The nanobody covered a patch of a bacterial putative metal chaperone where a helix lies beside a set of strands. The patch mixes hydrophobic side chains with polar ones, and charged loops border it. All structures and effects on binding described here were computed, and none of these nanobodies was made or measured.

Target sequence: MINNIEGFTSVSYETFEPFSLRKFQYFLDNQISQNVFRAKGILWFMESERKHIFHLSGKRFSLDDEEWTKEKSNKIVLIGKNLDHQTIKNQLSSCRFNSD

Starting nanobody: QVQLVESGGGSVQAGGSLRLSCAASGKTSLINGMGWFRQAPGKEREGVAALNLGGGSTYYADSVKGRFTVSLDNAKNTVYLQMNSLKPEDTALYYCAAPILSFGRYNDEEEYKYWGQGTQVTVSA

Modelled complex:
């Protein structure tokens, strides 16, 4: 049996609503699956006027920032193995500033 | 977007104590932690202690463990560094700093976006 590389998937999430910085920190600390190996995102936090560029690769994180030149949005892609797509989308949707 | 102001520095004899303060103002909802760094003359700036505001996790450099304690006063948006059993090698300019997101590398200057101007601590033998 050939090892199945099809367990390697990506989850995309996009919203035109701002995230709460505290809720996104909670997601990173407590919810993000250990099976996520890479992530990239353009993040809009209600608390910040700037565009934030998020990268995750292995255990290395980075967050850069720059001015918005387009309509503000949150766009994030997570790449990993055996990811629960609906759970991840729900977790990210809960990061919205106005979510309850 | 956030300003940090240190205070409480000064001169003290070895074995003495000082308490540093780091008051945050502006859009303080942008920060989820605060860290303390220090730079002695002719040396690189190094991480000393840090506090995660959300989870309460702390970090201490090996050289200060057991002697220094970080704490938070939520009502004043102020983080403190209690420095006990001070040694001449603790002499440095002390800075507070704050990240936007915390990634667990509390002693890495690159995780910190906002910086204070520093407060001098001088410990004489």
């Amino acid at each position: 049996m050939i090892n199945n590389i099809e367990g390697f998937t990506s989850v995309s999430y996009e919203t035109f609503e701002p995230f709460s910085l505290r809720k996104f920190q909670y997601f990173l600390d407590n919810q993000i699956s250990q099976n996520v190996f890479r992530a990239k995102g353009i993040l809009w936090f209600m608390e910040s006027e700037r565009k934030h560029i998020f990268h995750l690769s292995g255990k290395r994180f980075s967050l850069d920032d720059e001015e918005w030149t387009k309509e503000k949005s949150n766009k994030i892609v997570l790449i990993g193995k055996n990811l629960d797509h609906q759970t991840i989308k729900n977790q990210l949707s809960s990061c919205r500033f106005n979510s309850d | 977007q956030v300003q940090l102001v240190e205070s409480g520095g000064g001169s003290v004899q070895a074995g003495g104590s000082l308490r540093l303060s780091c008051a945050a103002s502006g859009k303080t909802s942008l920060i989820n932690g605060m860290g303390w760094f220090r730079q002695a003359p002719g040396k690189e700036r190094e991480g000393v202690a840090a506090l995660n505001l959300g989870g309460g996790s702390t970090y201490y450099a090996d050289s200060v463990k057991g002697r220094f304690t970080v704490s938070l006063d939520n009502a004043k948006n102020t983080v403190y560094l209690q420095m006990n059993s001070l040694k001449p090698e603790d002499t440095a300019l002390y800075y507070c700093a704050a990240p936007i997101l915390s990634f667990g590398r509390y002693n890495d200057e690159e995780e910190y976006k906002y910086w204070g101007q520093g407060t001098q601590v001088t410990v004489s033998a």

Residues are numbered sequentially along each chain, not by an antibody scheme. Every substitution was in the nanobody, and each variant was built on and compared with the working design, the best one so far.

## Variant 1: S29T, L101D, K113R

In CDR1, Ser29 grazed the target's Leu21 and Glu47. In CDR3, Leu101 nestled among target residues Leu21, Phe24, Gln25, Leu28 and Leu63, while Lys113 paired with the target's Asp65. With all three replaced, the variant ranked far lower and could not be placed reliably. Burying a charge at position 101 was a plausible cause, though it was not isolated.

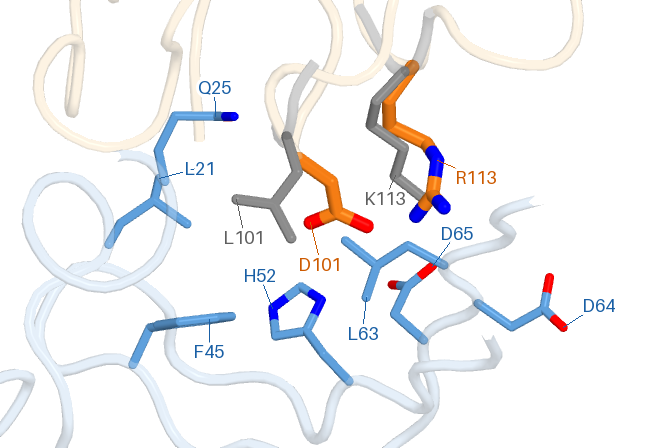
L101D and K113R laid onto the earlier design's pose near target Leu21, Leu63 and Asp65, with old side chains gray, new ones orange and target residues blue. The close-ups each come from a single predicted structure, whose polar contacts are dashed; the discussion ignores those that don't recur across predictions.

## Variant 2: L101A

Here only Leu101 changed, in its largely hydrophobic pocket between the target's helix and strands. Predicted binding was greatly reduced, and no dependable binding geometry emerged. A methyl group probably left too much of the pocket empty.

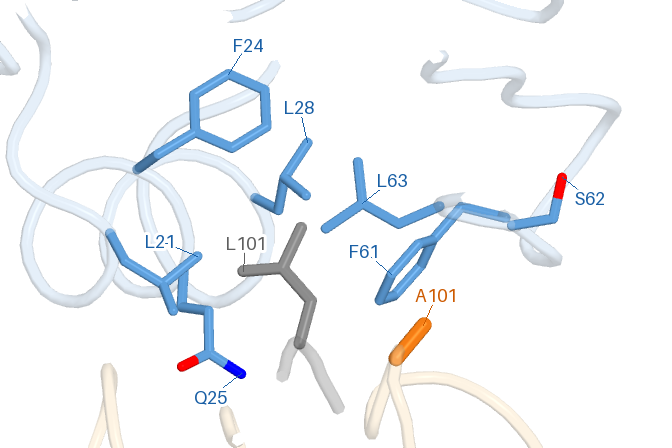
L101A among target Leu21, Phe24, Leu28 and Leu63.

## Variant 3: L30N

Leu30 in CDR1 rested against the target's loop residues Glu47 and Ser48. Asparagine there was computed to be strongly unfavorable, leaving the nanobody's placement uncertain. The two side chains are similar in size, so leucine's nonpolar surface may have mattered even beside a polar loop.

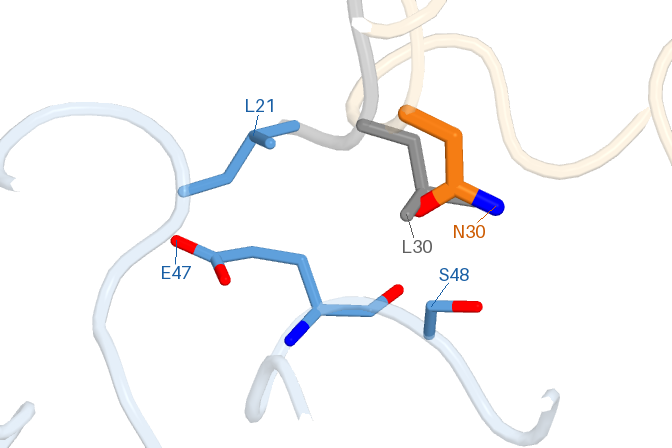
L30N beside target Leu21, Glu47 and Ser48.

## Variant 4: L101M

Methionine replaced Leu101 in the pocket lined by the target's Leu21, Phe24, Leu28 and Leu63. This variant was predicted to bind much worse and had no trustworthy pose. Together with the alanine result, this suggested that the pocket needed leucine's branched shape as well as its hydrophobicity.

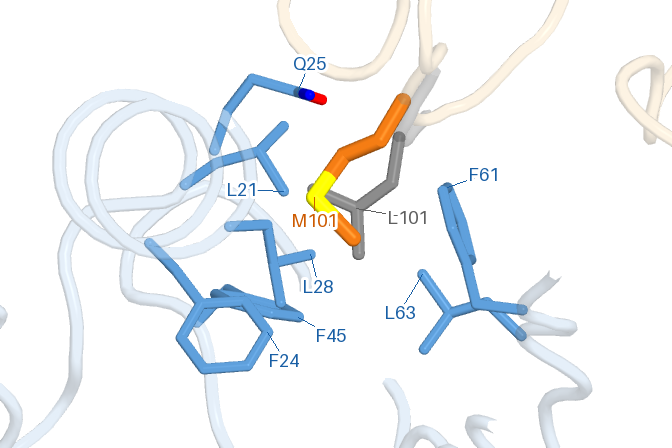
L101M surrounded by target Leu21, Phe24, Leu28 and Leu63.

## Variant 5: P99L

Pro99, near the start of CDR3, had no stable contact with the target. With leucine there, the variant ranked higher and became the working design. Leu99 made no lasting contact either, but the nanobody's Phe103 now reached the target's Leu56. Removing proline's backbone constraint may have let the loop settle differently.

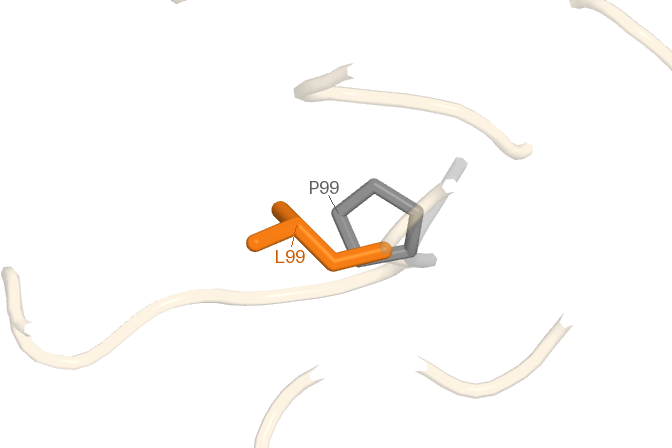
P99L, with no target residue close enough to be drawn.

## Variant 6: L30Y

Tyrosine took the place of Leu30 against the target's Glu47 and Ser48. Predicted binding fell sharply. The ring kept both contacts, although the nanobody's Gln1 lost touch with the target's Arg50. The extra bulk may have fitted poorly, but the contacts alone did not explain so large a drop.

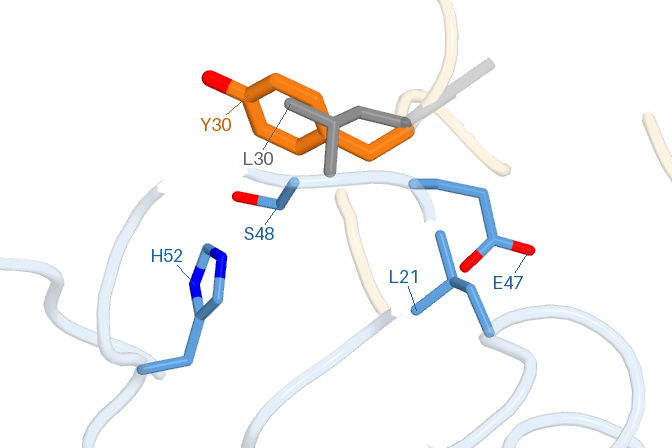
L30Y near target Leu21, Glu47, Ser48 and His52.

## Variant 7: I100Q

Ile100 in CDR3 bridged the target's Leu21 and Leu63. Glutamine in its place ranked far lower. It held on to Leu63 alone, and the nanobody's Gln1 and Lys27 stopped resting on the target's Arg50 and Glu49, respectively. A flexible amide was probably a poor match for two leucines.

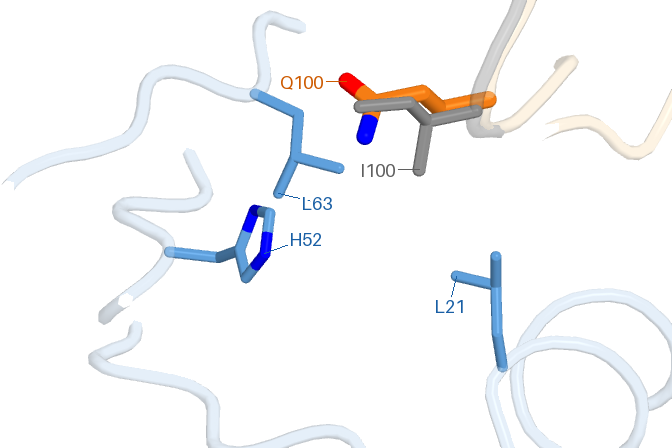
I100Q beside target Leu21, His52 and Leu63.

## Variant 8: D108Q

Asp108 in CDR3 formed a salt bridge with the target's Arg60. Swapping it for glutamine left predicted binding essentially unchanged, and the working design kept aspartate. Gln108 found no regular partner, so the bridge apparently contributed little, as is common for charge pairs exposed to water.

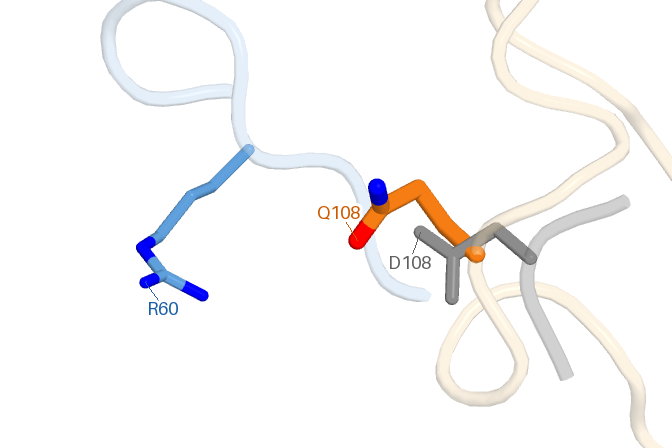
D108Q near target Arg60.

## Variant 9: S102A

Ser102 in CDR3 made a backbone hydrogen bond to the target's Gln25. Alanine was computed to be favorable and was carried forward. The bond survived, since it needed no hydroxyl, and Asn52 in CDR2 gained one to the target's Asp29. The nanobody's Gln1 and Lys27 lost their contacts with the target's Arg50 and Glu49. A small shift toward the helix may have outweighed those losses.

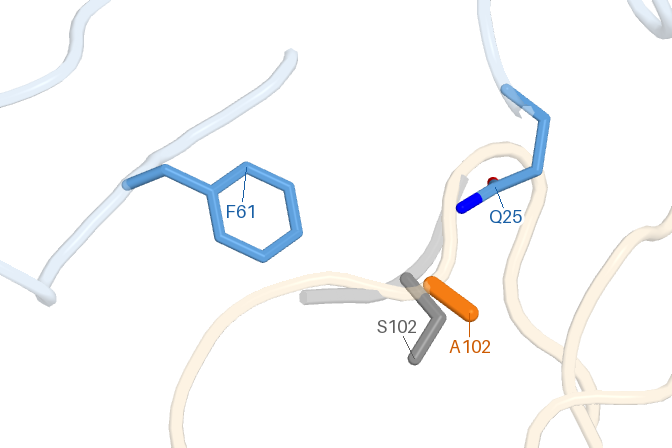
S102A next to target Gln25 and Phe61.

## Variant 10: N32Y, N52S, A102N

All three nanobody positions faced the target's helix: Asn32 in CDR1 hydrogen-bonded to Arg22 and leaned on Gln25, Asn52 bonded to Asp29, and the backbone of Ala102 bonded to Gln25. The combination was predicted to bind far worse, with no convincing docked arrangement. It may have disrupted this polar network, though no single substitution could be blamed.

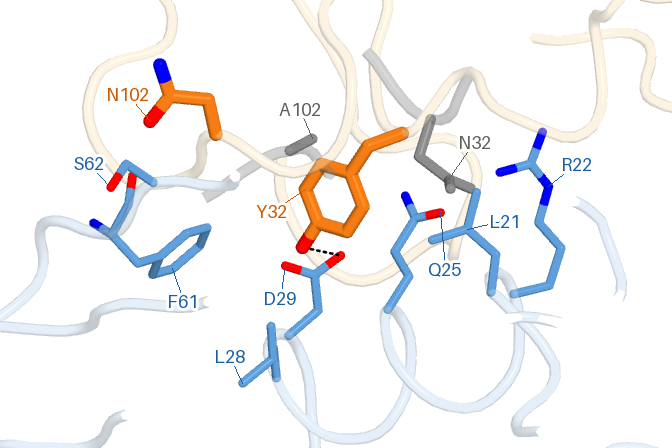
N32Y and A102N near target Arg22, Gln25 and Asp29.

## Variant 11: L30Y

L30Y returned on the updated working design, where Leu30 still lay against the target's Glu47 and Ser48. It again ranked far lower. This time tyrosine touched and hydrogen-bonded to Ser48 but left Glu47. With asparagine also faring badly, the site seemed to prefer a medium-sized nonpolar side chain to a hydrogen-bonding one.

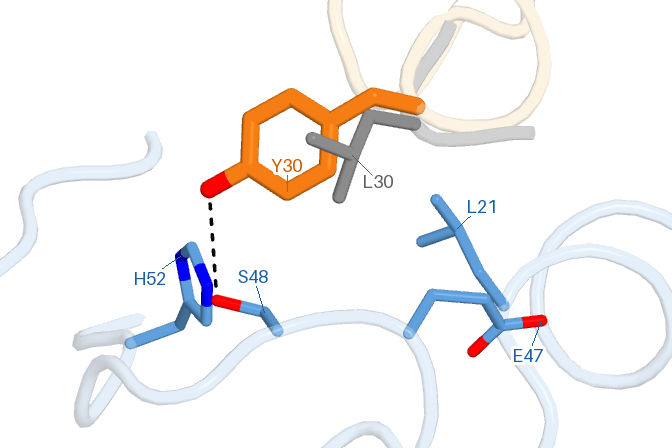
L30Y alongside target Glu47, Ser48 and His52.

## Variant 12: I31L, F103Y, E109P

Ile31 in CDR1 made a backbone hydrogen bond to the target's Arg22. In CDR3, Phe103 lay against the target's Leu28, Leu56 and Phe61, while Glu109 had no consistent partner. Predicted binding improved, and all three substitutions entered the working design.

Leu31 kept the backbone bond, Tyr103 kept Leu56 and Phe61 but not Leu28, and Pro109 stayed clear of the target. Elsewhere, the nanobody's Lys27 regained its salt bridge with Glu49, its Asn32 bonded to the backbone of Leu21, and its Leu101 reached Phe45, while its Leu30 left Glu47. The loops may have seated better overall, but the credit could not be divided.

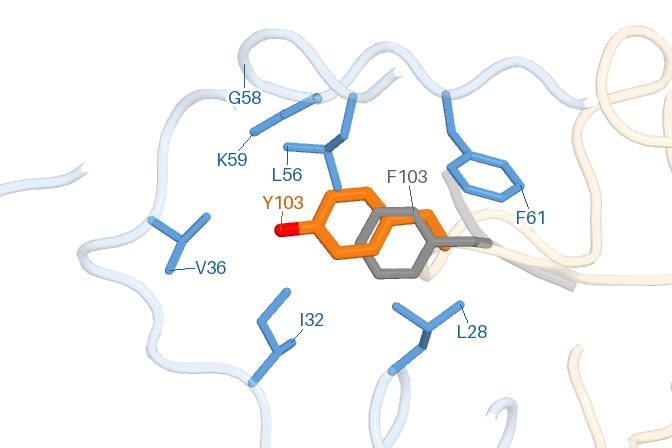
F103Y among target Leu28, Leu56, Lys59 and Phe61.

## Variant 13: I100Y

Tyrosine replaced Ile100 between the target's Leu21 and Leu63. The change was computed to be very unfavorable. Yet Tyr100 kept both leucines, touched the target's His52, and hydrogen-bonded to both His52 and Ser48. The nanobody's Leu30 also displaced its Ser29 at the target's Glu47. These contacts did not explain the loss, but like the glutamine result, it suggested a preference for a compact aliphatic residue.

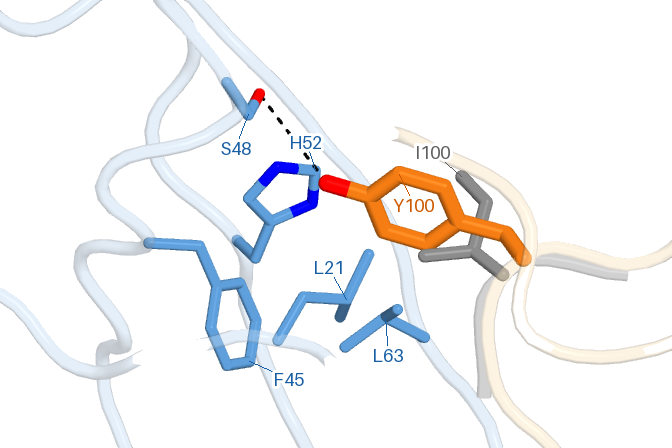
I100Y near target Leu21, Ser48, His52 and Leu63.

## Variant 14: L53F

Leu53 in CDR2 only brushed the target's Arg22. With phenylalanine there, the variant ranked much lower. The ring made no closer contact. The nanobody's Tyr103 regained the target's Leu28, but its Lys27 lost the bridge to Glu49, and its Tyr106 lost a hydrogen bond to Gln25 and its snug fit against Asp29. The added bulk may have disturbed neighboring loops.

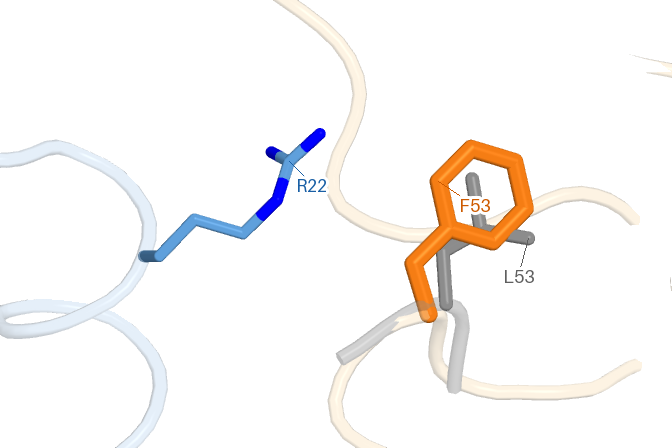
L53F beside target Arg22.

## Variant 15: I100Q, L101E, Y106R

In CDR3, Ile100 and Leu101 covered the target's hydrophobic patch around Leu21 and Leu63, and Tyr106 hydrogen-bonded to the target's Gln25 and Asp29. Replacing all three greatly reduced predicted binding and left the pose unresolved. I100Q had already been costly alone, and a glutamate in the pocket probably added to the harm.

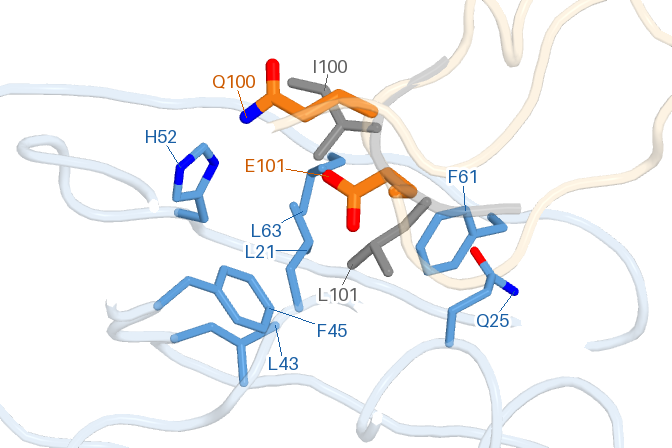
L101E and I100Q laid onto the earlier design's pose near target Leu21, Phe45, Phe61 and Leu63.

## Variant 16: L31Y, N32Y, A102F

The nanobody's Leu31 and Ala102 made backbone bonds to the target's Arg22 and Gln25, respectively, while its Asn32 bonded to Arg22 and the backbone of Leu21. The variant with three aromatic replacements ranked far lower.

Phe102 kept its bond, but Tyr31 merely skimmed Leu21, and Tyr32 lay along the helix without hydrogen bonds. The nanobody's Lys27, Ser29 and Tyr106 also lost contacts, and its Arg105 came near the target's like-charged Arg60. Together, the rings probably crowded the helix.

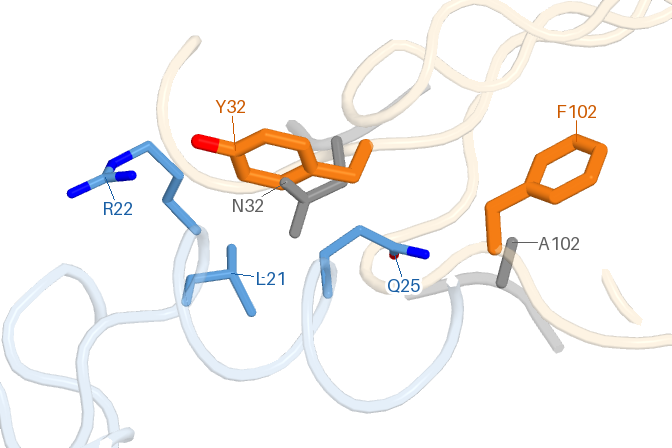
N32Y and A102F against target Leu21, Arg22 and Gln25.

## Variant 17: Y103R

Tyr103 in CDR3 rested on the target's Leu56 and Phe61. The arginine version was predicted to bind worse. Arg103 retained both contacts, and the nanobody's Leu30 gained one with the target's Leu21. Arginine's long chain could probably stand in only partly for a ring, while bringing positive charge near the target's Lys59.

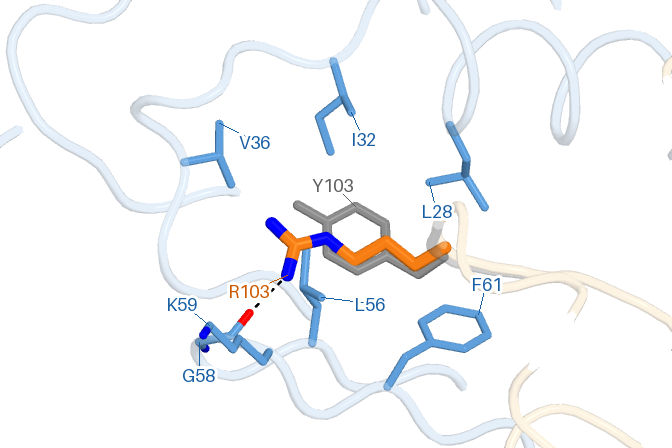
Y103R near target Leu56, Lys59 and Phe61.

## Variant 18: S29Y, N32L, N52D

The nanobody's Ser29 touched the target's Glu47, its Asn32 bonded to Leu21 and Arg22, and its Asn52 bonded to Asp29. This trio of substitutions was computed to be highly unfavorable and gave no reliable placement. Leucine cannot reproduce an amide's hydrogen bonds, and aspartate could repel the target's Asp29, but neither effect was isolated.

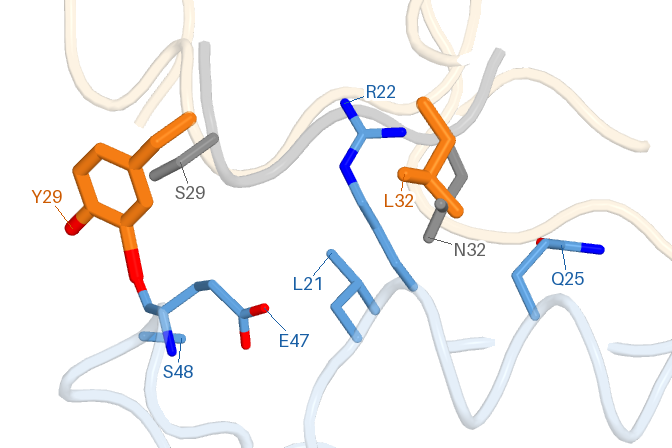
N32L and S29Y near target Leu21, Arg22, Gln25 and Glu47.

## Variant 19: K27R, N32A, A102V

Lys27 in CDR1 paired with the target's Glu49, while the nanobody's Asn32 and Ala102 held the helix through hydrogen bonds. Predicted binding dropped steeply. Arg27 kept the salt bridge and added a bond to the backbone of the target's Glu47, and Val102 kept its bond to Gln25. However, Ala32 scarcely reached the helix, and the nanobody's Tyr106 let go of Gln25 and Asp29. Those losses probably outweighed the gain at the loop.

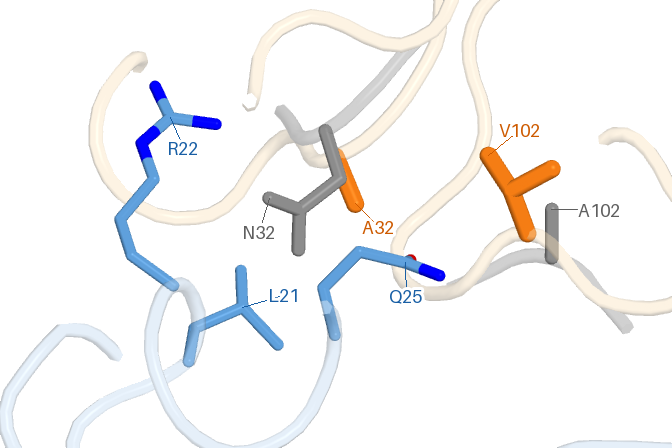
A102V and N32A beside target Leu21, Arg22 and Gln25.

## The final design and the target's preferences

The best design was variant 12, carrying I31L, P99L, S102A, F103Y and E109P. It ranked far higher than the starting nanobody, and its interface was predicted with confidence.

Final nanobody: QVQLVESGGGSVQAGGSLRLSCAASGKTSLLNGMGWFRQAPGKEREGVAALNLGGGSTYYADSVKGRFTVSLDNAKNTVYLQMNSLKPEDTALYYCAALILAYGRYNDPEEYKYWGQGTQVTVSA

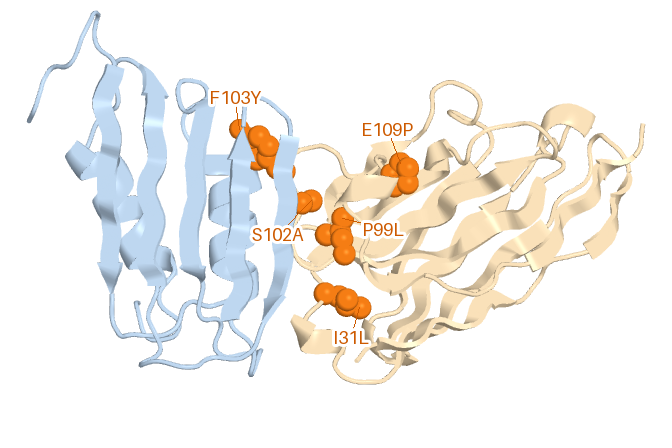
The whole final complex, with the target pale blue, the nanobody pale orange and side chains that differ from the start shown as orange spheres.

The predictions favored a closely fitted hydrophobic center in CDR3: isoleucine at 100 across the target's Leu21 and Leu63, leucine at 101 in the pocket by Phe24, Phe45 and Phe61, and an aromatic ring at 103 against Leu56 and Phe61. They also favored leucine over proline at 99, alanine over serine at 102, and leucine at 30 beside the target's Ser48.

Around that center, the favored design bonded to the target's helix through the side chains of Asn32, Asn52 and Tyr106 and the backbones of residues 31 and 102. Its Lys27 and Lys113 paired with the target's Glu49 and Asp65. Support for these polar side chains was less direct, because they were only ever changed in combinations.

The predictions argued against shrinking, reshaping or charging Leu101, placing amides or tyrosine at 30 or 100, putting arginine at 103, and adding bulk at 53. They favored preserving the fit of the hydrophobic center and the bonds along the helix over collecting extra contacts.